# Reading a minibinder interface, swap by swap

The target is a YbjN domain-containing protein from Catenulispora.

Target sequence: MAHPVLSDDEARAFFVTLQQSPFNWTVAELPALLAELCWTIDDSATVPGRAAIADVAWDLPGADVTMTFTGDNVDRFIVTLASSADTPTEQLEIADAFARYANIAQDVFGASGTRFPGDYPALRWRLKDTVLTMTNLVSTISVSWATTDLQDALDRMDSA

Starting binder: SMFKKIFKKLFDFATDPDEFYEALAEAQEEYKTLVDRTNPDLSKEEIQRRLDVFDFRLKAIVKSFLVRFEKLR

Predicted starting complex, target first:
């Protein structure tokens, strides 16, 4: 029985959408982006002016997207690409999916991701004005998509 | 969902770095209690893995809010 992860076709489409997106990181433009991704904001999980959670169109039980805001701007998206994997066998499927998505992202973005080793290995791509970080959390896969300015600020805060 | 309810509850009230860290700690304990109660067949190791993911997601969100305090300096 296969553990629910984003299909390779869905992962490719996701990376292509982020690479080609004309999104300017404003709350006003958010509805158009969400419509393209087929993501639906869950009003019951919205914290006005701070954050919202959206349900994804993917058939992944428990998967969602968190969005954070500063004023009229969107700061970043935190996206789940797999259902929670509780057993070692399921966690091997997570590791396999992470490797497949890394190869797909390399193909779409035209470069290997920068490696960040550790307990939760990550790969990072600097796109036009954004940064995408994909992390192997062992029991799931998470993608952070942020403006370059926000990601640089987060990195400075972590190194301080 | 469990994550959504805890997320909403905690971030409605937190306004400064200390409140965010306190809210994070409370959220982690509340989530652990709910996972234990709703998944009695999970081992302690399996529960810990769920807590690790929850912690990662929540910390990432909290850091997004905290970065504005760094920008104001």
């Amino acid at each position: 029985m296969a553990h629910p992860v984003l299909s390779d076709d869905e992962a490719r489409a996701f990376f292509v959408t982020l690479q080609q997106s004309p999104f300017n990181w404003t709350v006003a433009e958010l509805p158009a982006l969400l419509a393209e991704l087929c993501w639906t904001i869950d009003d019951s999980a919205t914290v006005p002016g701070r954050a919202a959670i959206a349900d994804v169109a993917w058939d992944l039980p428990g998967a969602d997207v968190t969005m954070t805001f500063t004023g009229d701007n969107v700061d970043r998206f935190i996206v789940t690409l797999a259902s929670s994997a509780d057993t070692p066998t399921e966690q091997l499927e997570i590791a396999d999916a992470f490797a497949r998505y890394a190869n797909i992202a390399q193909d779409v973005f035209g470069a290997s991701g920068t490696r960040f080793p550790g307990d939760y290995p990550a790969l990072r791509w600097r796109l036009k004005d954004t940064v995408l970080t994909m992390t192997n959390l062992v029991s799931t896969i998470s993608v952070s998509w942020a403006t370059t300015d926000l990601q640089d600020a987060l990195d400075r805060m972590d190194s301080a | 969902s469990m994550f959504k309810k805890i997320f909403k509850k905690l971030f409605d009230f937190a306004t400064d770095p200390d409140e965010f860290y306190e809210a994070l700690a409370e959220a982690q304990e509340e989530y652990k209690t709910l996972v234990d109660r709703t998944n009695p067949d999970l081992s302690k190791e399996e529960i810990q893995r769920r807590l690790d993911v929850f912690d990662f997601r929540l910390k990432a969100i909290v850091k997004s809010f905290l970065v504005r305090f760094e920008k104001l300096r």

Every structure here is computed rather than measured, and so is every effect, which comes from comparing the modelled interfaces of two designs.

## 1. What does F11→Y + E46→F + R50→K do to the binder?

Prediction: The mutant ranks far worse than the starting design.

In helix 1, Y11 still packs on target V47 but lacks F11's backbone hydrogen bond to target R50. In helix 3, F46 spreads from target D86 onto T87, P88 and Q91, while K50 keeps the salt bridge to D86. The extra packing brings no net benefit, and no single swap can be blamed.

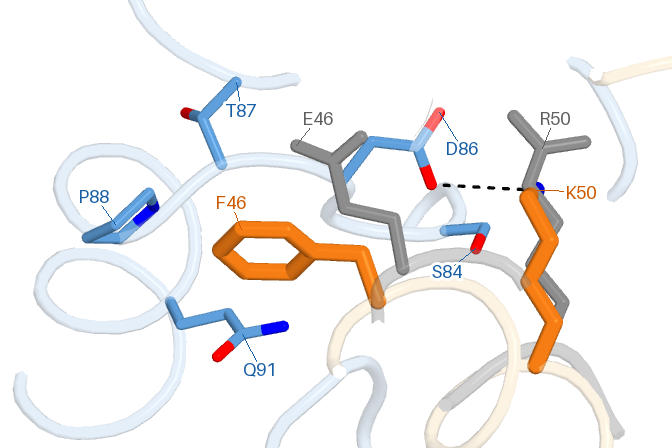
E46→F and R50→K near target D86, T87, P88 and Q91, with old side chains gray, new ones orange and target residues blue. Here and below, any dashes link polar atoms that lie close in one sampled model; the description keeps to bonds found in a majority of the models.

## 2. How does A60→E fare?

Prediction: Predicted binding is essentially unchanged.

A60, in helix 3, hydrogen-bonds to target R76 through its backbone. Glutamate keeps that bond and adds a salt bridge to the same arginine. Pairing charges also costs them some contact with water, which may cancel the benefit. The starting design remains the running best.

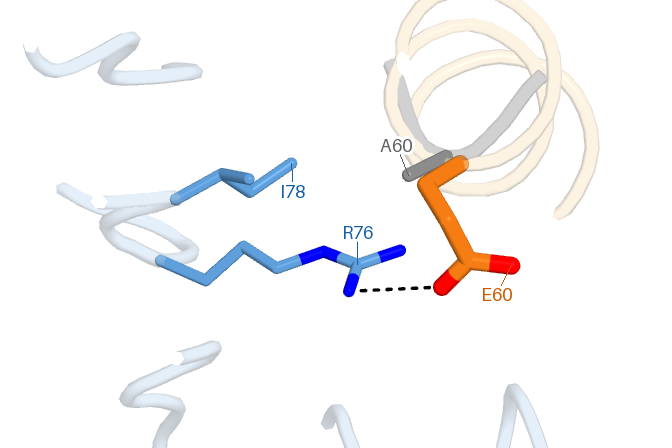
A60→E beside target R76 and I78.

## 3. What happens with T15→D?

Prediction: This swap is predicted to weaken binding.

T15 sits in the loop after helix 1 and only grazes target R50. Aspartate forms a salt bridge there, but the arginine's backbone hydrogen bond shifts from binder A14 to F13, and binder K8 loses its bond to target T46. The new pairing may disturb a useful local arrangement.

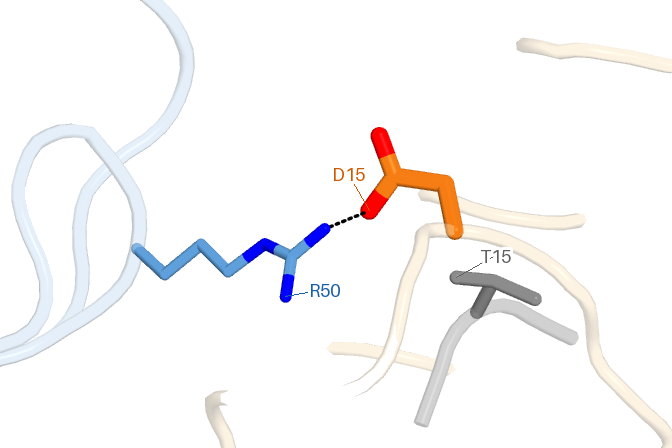
T15→D beside target R50.

## 4. What about F11→W + F20→R + F56→L?

Prediction: The combination ranks far worse.

W11 packs on target V47 and R50 without the backbone hydrogen bond, and binder A14 loses its bond to R50 too. In helix 2, R20 makes no lasting contact where F20 brushed target R50. In helix 3, L56 trades target T135 and L137 for Y120. Either side of the interface could account for the drop.

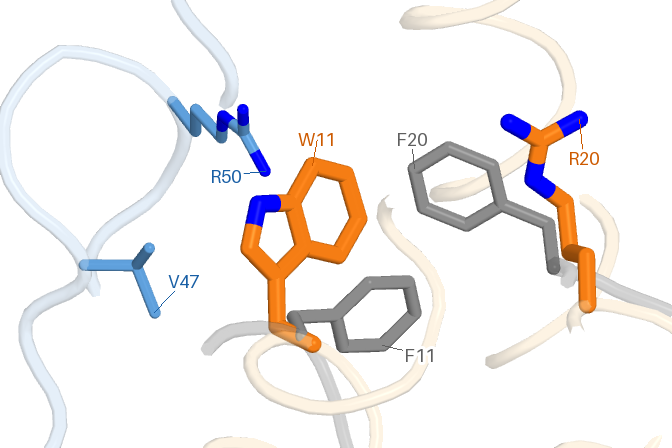
F11→W and F20→R near target V47 and R50.

## 5. Does R68→M change anything?

Prediction: The mutant ranks about level with the running best.

Near the end of helix 3, R68 hydrogen-bonds to target T70 and the backbone of F69. Methionine gives up those bonds but still packs on T70, while binder F65 and V67 gain contact with target A51 and L150, respectively. The arginine's polar tip appears dispensable.

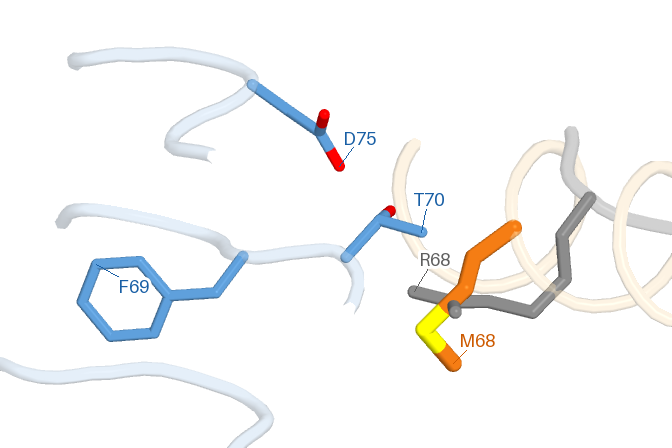
R68→M near target F69, T70 and D75.

## 6. Where does F11→L + F56→K + R57→E land?

Prediction: Predicted binding is sharply reduced.

The model cannot place this binder reliably, so only the old contacts offer clues. The swaps remove the aromatic rings lying on target V47 and on T135 and L137, and they reverse the charge that paired with target D64. Lost hydrophobic packing and repulsion between acids are both plausible causes.

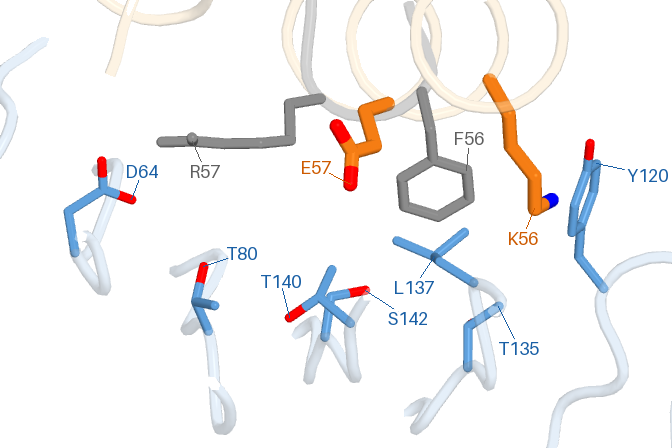
F56→K and R57→E with target D64, T80, Y120, T135, L137, T140 and S142.

## 7. What comes of F56→Y + F65→H + R68→Y?

Prediction: These swaps rank worse than the running best, still the starting design.

All lie in helix 3. Y56 retains the packing on target T135 and L137, reaches Y120 and hydrogen-bonds to T135. H65 stays against target R50, and Y68 rests on T70 without arginine's hydrogen bonds. With so much preserved, the contacts give no clear explanation.

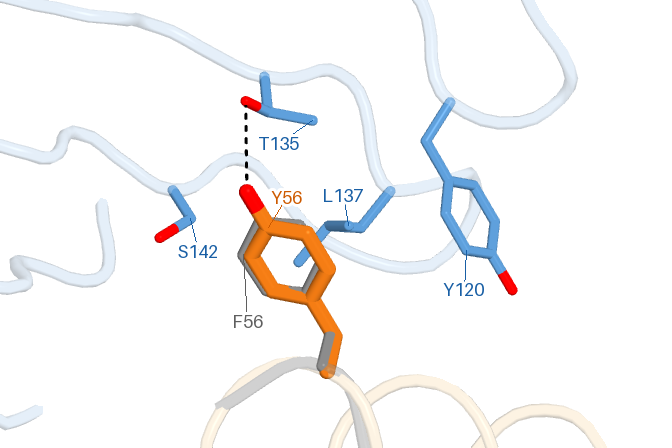
F56→Y among target Y120, T135, L137 and S142.

## 8. How does K4→R + D12→E + R73→Q compare?

Prediction: The mutant ranks better and becomes the running best.

In helix 1, K4 forms salt bridges with target D42 and D55. Arginine keeps these, still packs on A45 and I53, and also reaches D64, its broad charged group suiting this acidic cluster. E12 only skims target V47 and R50, and position 73 stays clear of the target. R4 is the likeliest contributor, though it is not tested alone.

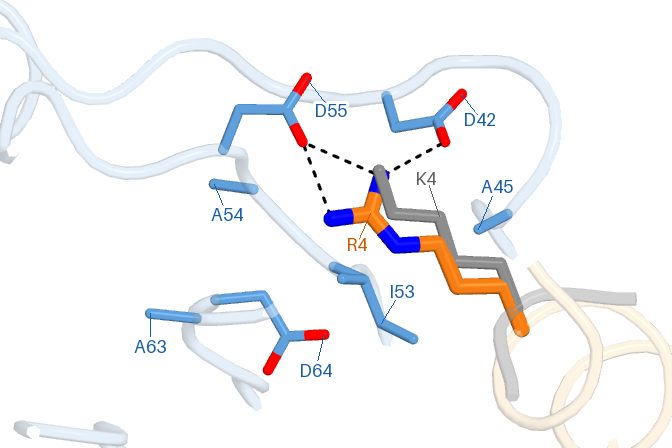
K4→R near target D42, A45, I53, D55 and D64.

## 9. What is the effect of F7→I + F11→Q + D52→I?

Prediction: Together they are predicted to weaken binding greatly.

F7, in helix 1, lies across target A51, I53 and T66, whereas the shorter isoleucine finds no stable contact. Q11 keeps target V47 but loses the backbone bond to R50. In helix 3, I52 packs on target Y120, which D52 hardly reached. That probably cannot make up for removing both rings from helix 1.

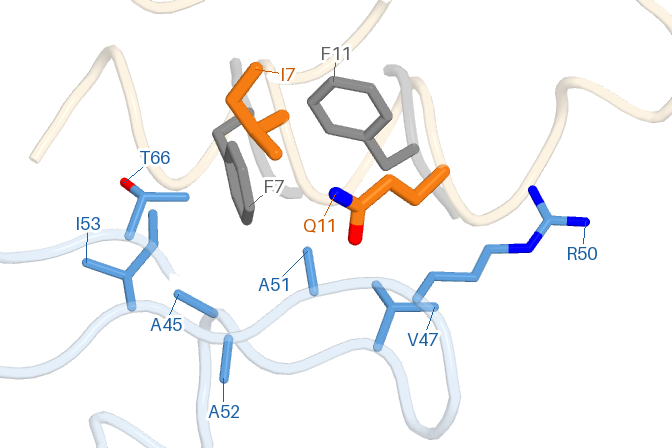
F7→I and F11→Q near target V47, R50, A51, I53 and T66.

## 10. What does I61→A do?

Prediction: Predicted binding is improved, and A61 joins the running best.

I61, in helix 3, packs on target T66, while alanine only brushes T68. Binder F65 loses contact with target R50, but other rings gain: F3 reaches target T66, F11 reaches T68 and F56 reaches S142. Removing a bulky, branched side chain may let the helices settle more snugly against the target's strands.

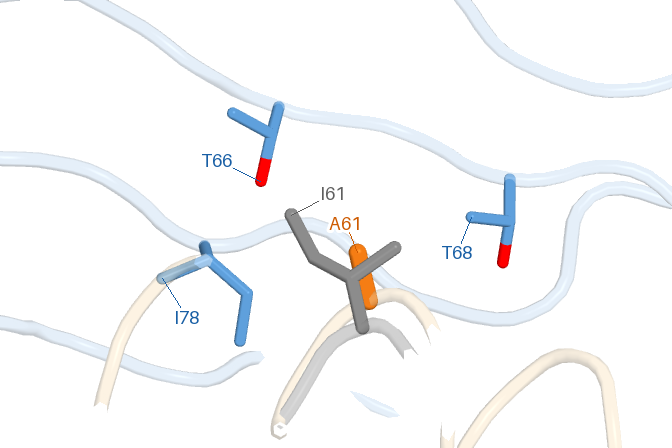
I61→A near target T66, T68 and I78.

## 11. How does F3→R + E46→Q + A60→E turn out?

Prediction: This mutant ranks better, so all three swaps carry forward.

In helix 1, R3 exchanges packing on target I53 and T66 for a salt bridge with D64. Q46 removes a negative charge beside target D86 and hydrogen-bonds to its backbone. E60 again pairs with target R76. Since A60→E alone made no difference earlier, the other swaps may matter more, and both suit the target's acidic patches.

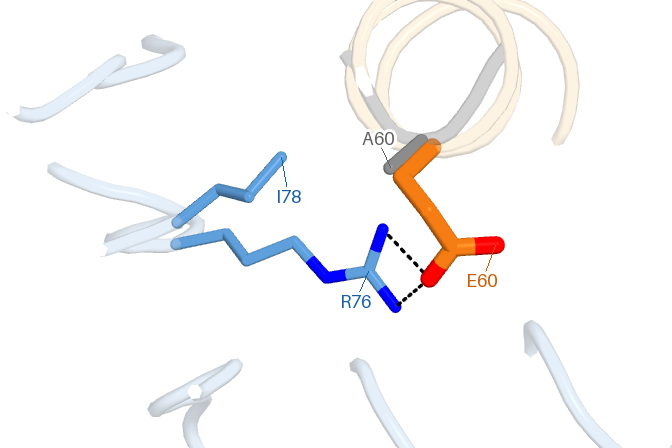
A60→E with target R76 and I78.

## 12. What happens with S64→P?

Prediction: The ranking hardly moves, and the running best keeps S64.

Serine hydrogen-bonds to target T68, whereas proline packs on D75, R76 and L150. Proline usually strains a helix, so this is a surprising result within helix 3. The new packing may offset that cost and the lost bond.

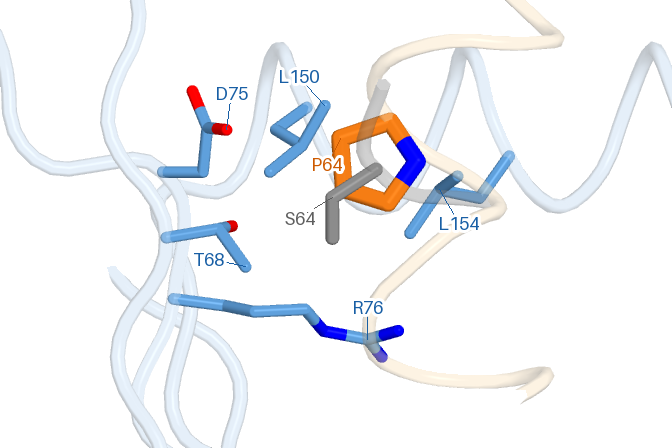
S64→P among target T68, D75, R76, L150 and L154.

## 13. What about V53→L + R57→K + L66→A?

Prediction: Predicted binding is reduced.

Along helix 3, L53 keeps target T140 but loses L137. K57 holds on to target D64 and T80 without the bond to the backbone of I78. Position 66 stays marginal beside target M157. Binder L42 also leaves target D86, Q46 loses its hydrogen bond there, and F56 leaves T135, suggesting a looser fit along the helix.

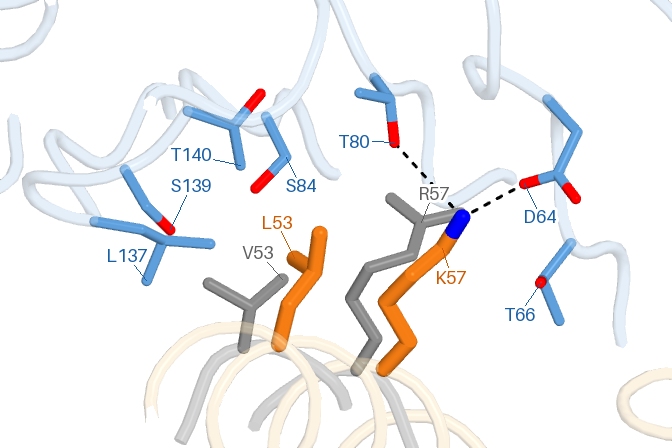
R57→K and V53→L near target D64, T80, L137 and T140.

## 14. How does T15→D fare in the current running best?

Prediction: It ranks worse here, as it did in the starting design.

Aspartate again turns a glancing contact with target R50 into a salt bridge. This time binder F11 loses its backbone bond to that arginine. In both settings, the charged side chain seems to compete with existing backbone interactions.

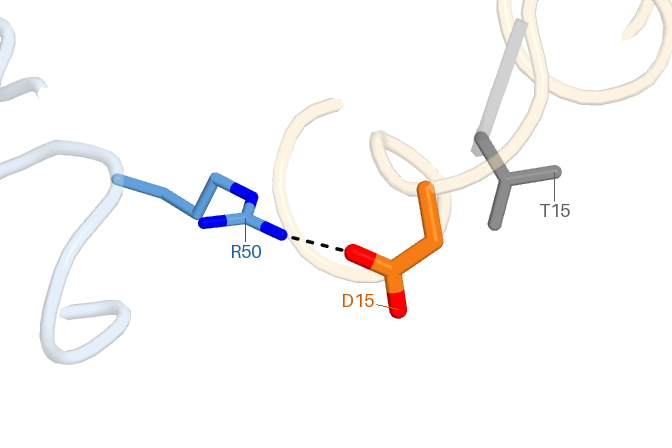
T15→D next to target R50.

## 15. Does R57→H make a difference?

Prediction: Predicted binding stays about the same, and R57 remains.

Arginine bridges to target D64 and hydrogen-bonds to T80 and the backbone of I78. The shorter histidine drops all of these, instead packing on and hydrogen-bonding to target S142. This position apparently supports more than one polar arrangement.

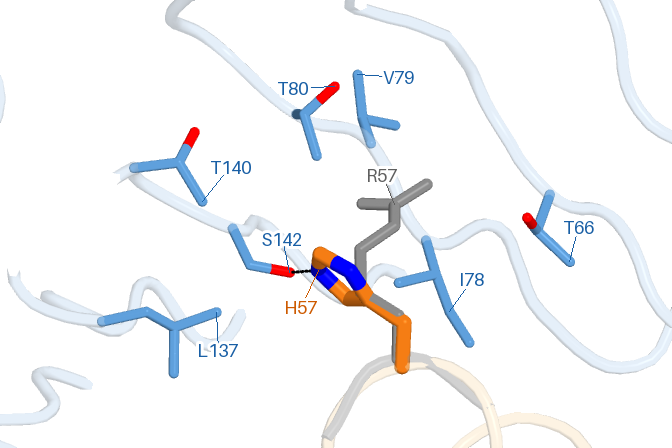
R57→H near target I78, T80, L137 and S142.

## 16. What does F65→H do by itself?

Prediction: It ranks alongside the running best without replacing it.

Both rings pack on target R50, and histidine adds a hydrogen bond to its backbone. The more polar ring seems an even trade. This hints that the decline in mutant 7 came from its other swaps, although the background differs.

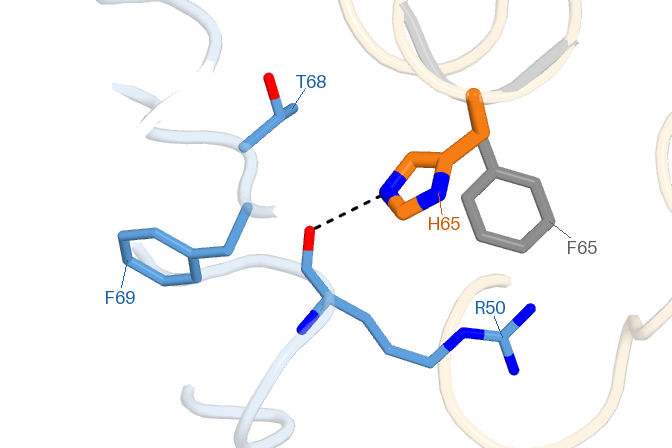
F65→H beside target R50, T68 and F69.

## 17. Where does F13→V + R57→H + E60→M land?

Prediction: Predicted binding is roughly unchanged, so the running best stands.

In the loop, V13 loses F13's faint contact with target R50. H57 again bonds to target S142, now also packing on I78 and L137. M60 replaces the salt bridge to target R76 with packing on R76 and I78, another sign that this charge pair is optional.

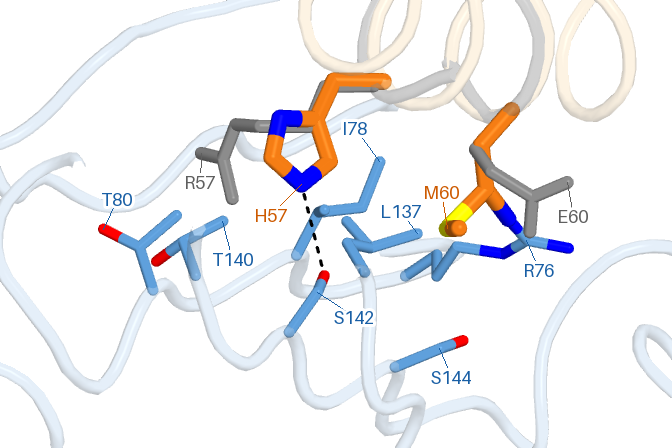
R57→H and E60→M near target R76, I78, L137 and S142.

## What this target wants

The best design is mutant 11, which carries F3→R + K4→R + D12→E + E46→Q + A60→E + I61→A + R73→Q. It ranks far better than the start, and its interface is predicted with confidence.

Final binder: SMRRKIFKKLFEFATDPDEFYEALAEAQEEYKTLVDRTNPDLSKEQIQRRLDVFDFRLKEAVKSFLVRFEKLQ

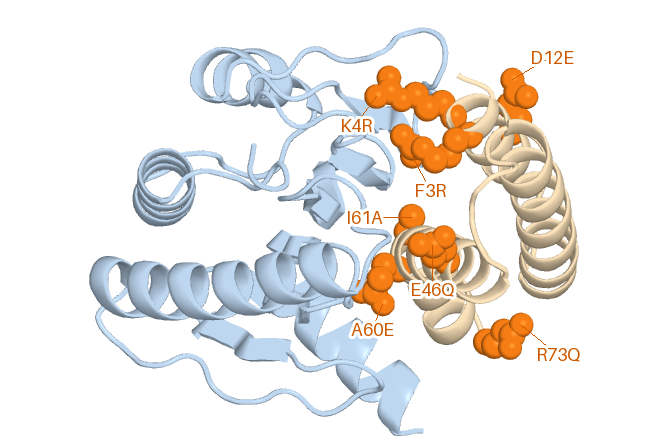
The final complex, with the target pale blue, the binder pale orange and side chains that differ from the start as orange spheres.

The predictions favor a hydrophobic center: binder F7 on target A51, I53 and T66, F11 on V47 and A51, and V53 and F56 around L137. Every mutant altering these positions ranks worse, though always with other swaps present. Position 61 does better with alanine than isoleucine, the only gain traced to a single swap.

Around that center, they favor arginines at binder positions 3 and 4 facing the target's acidic D42, D55 and D64 cluster, and neutral Q46 beside target D86, all gains made in combination. Binder K63 and V67, on the target helix bearing L154, M157 and D158, go untested.

Positions 57, 60, 64, 65 and 68 each tolerate an alternative. The predictions argue against aspartate at 15, and probably against an acid at 57, facing target D64. An added salt bridge is no guarantee of a better rank, especially when it disturbs the binder's backbone hydrogen bonds to target R50.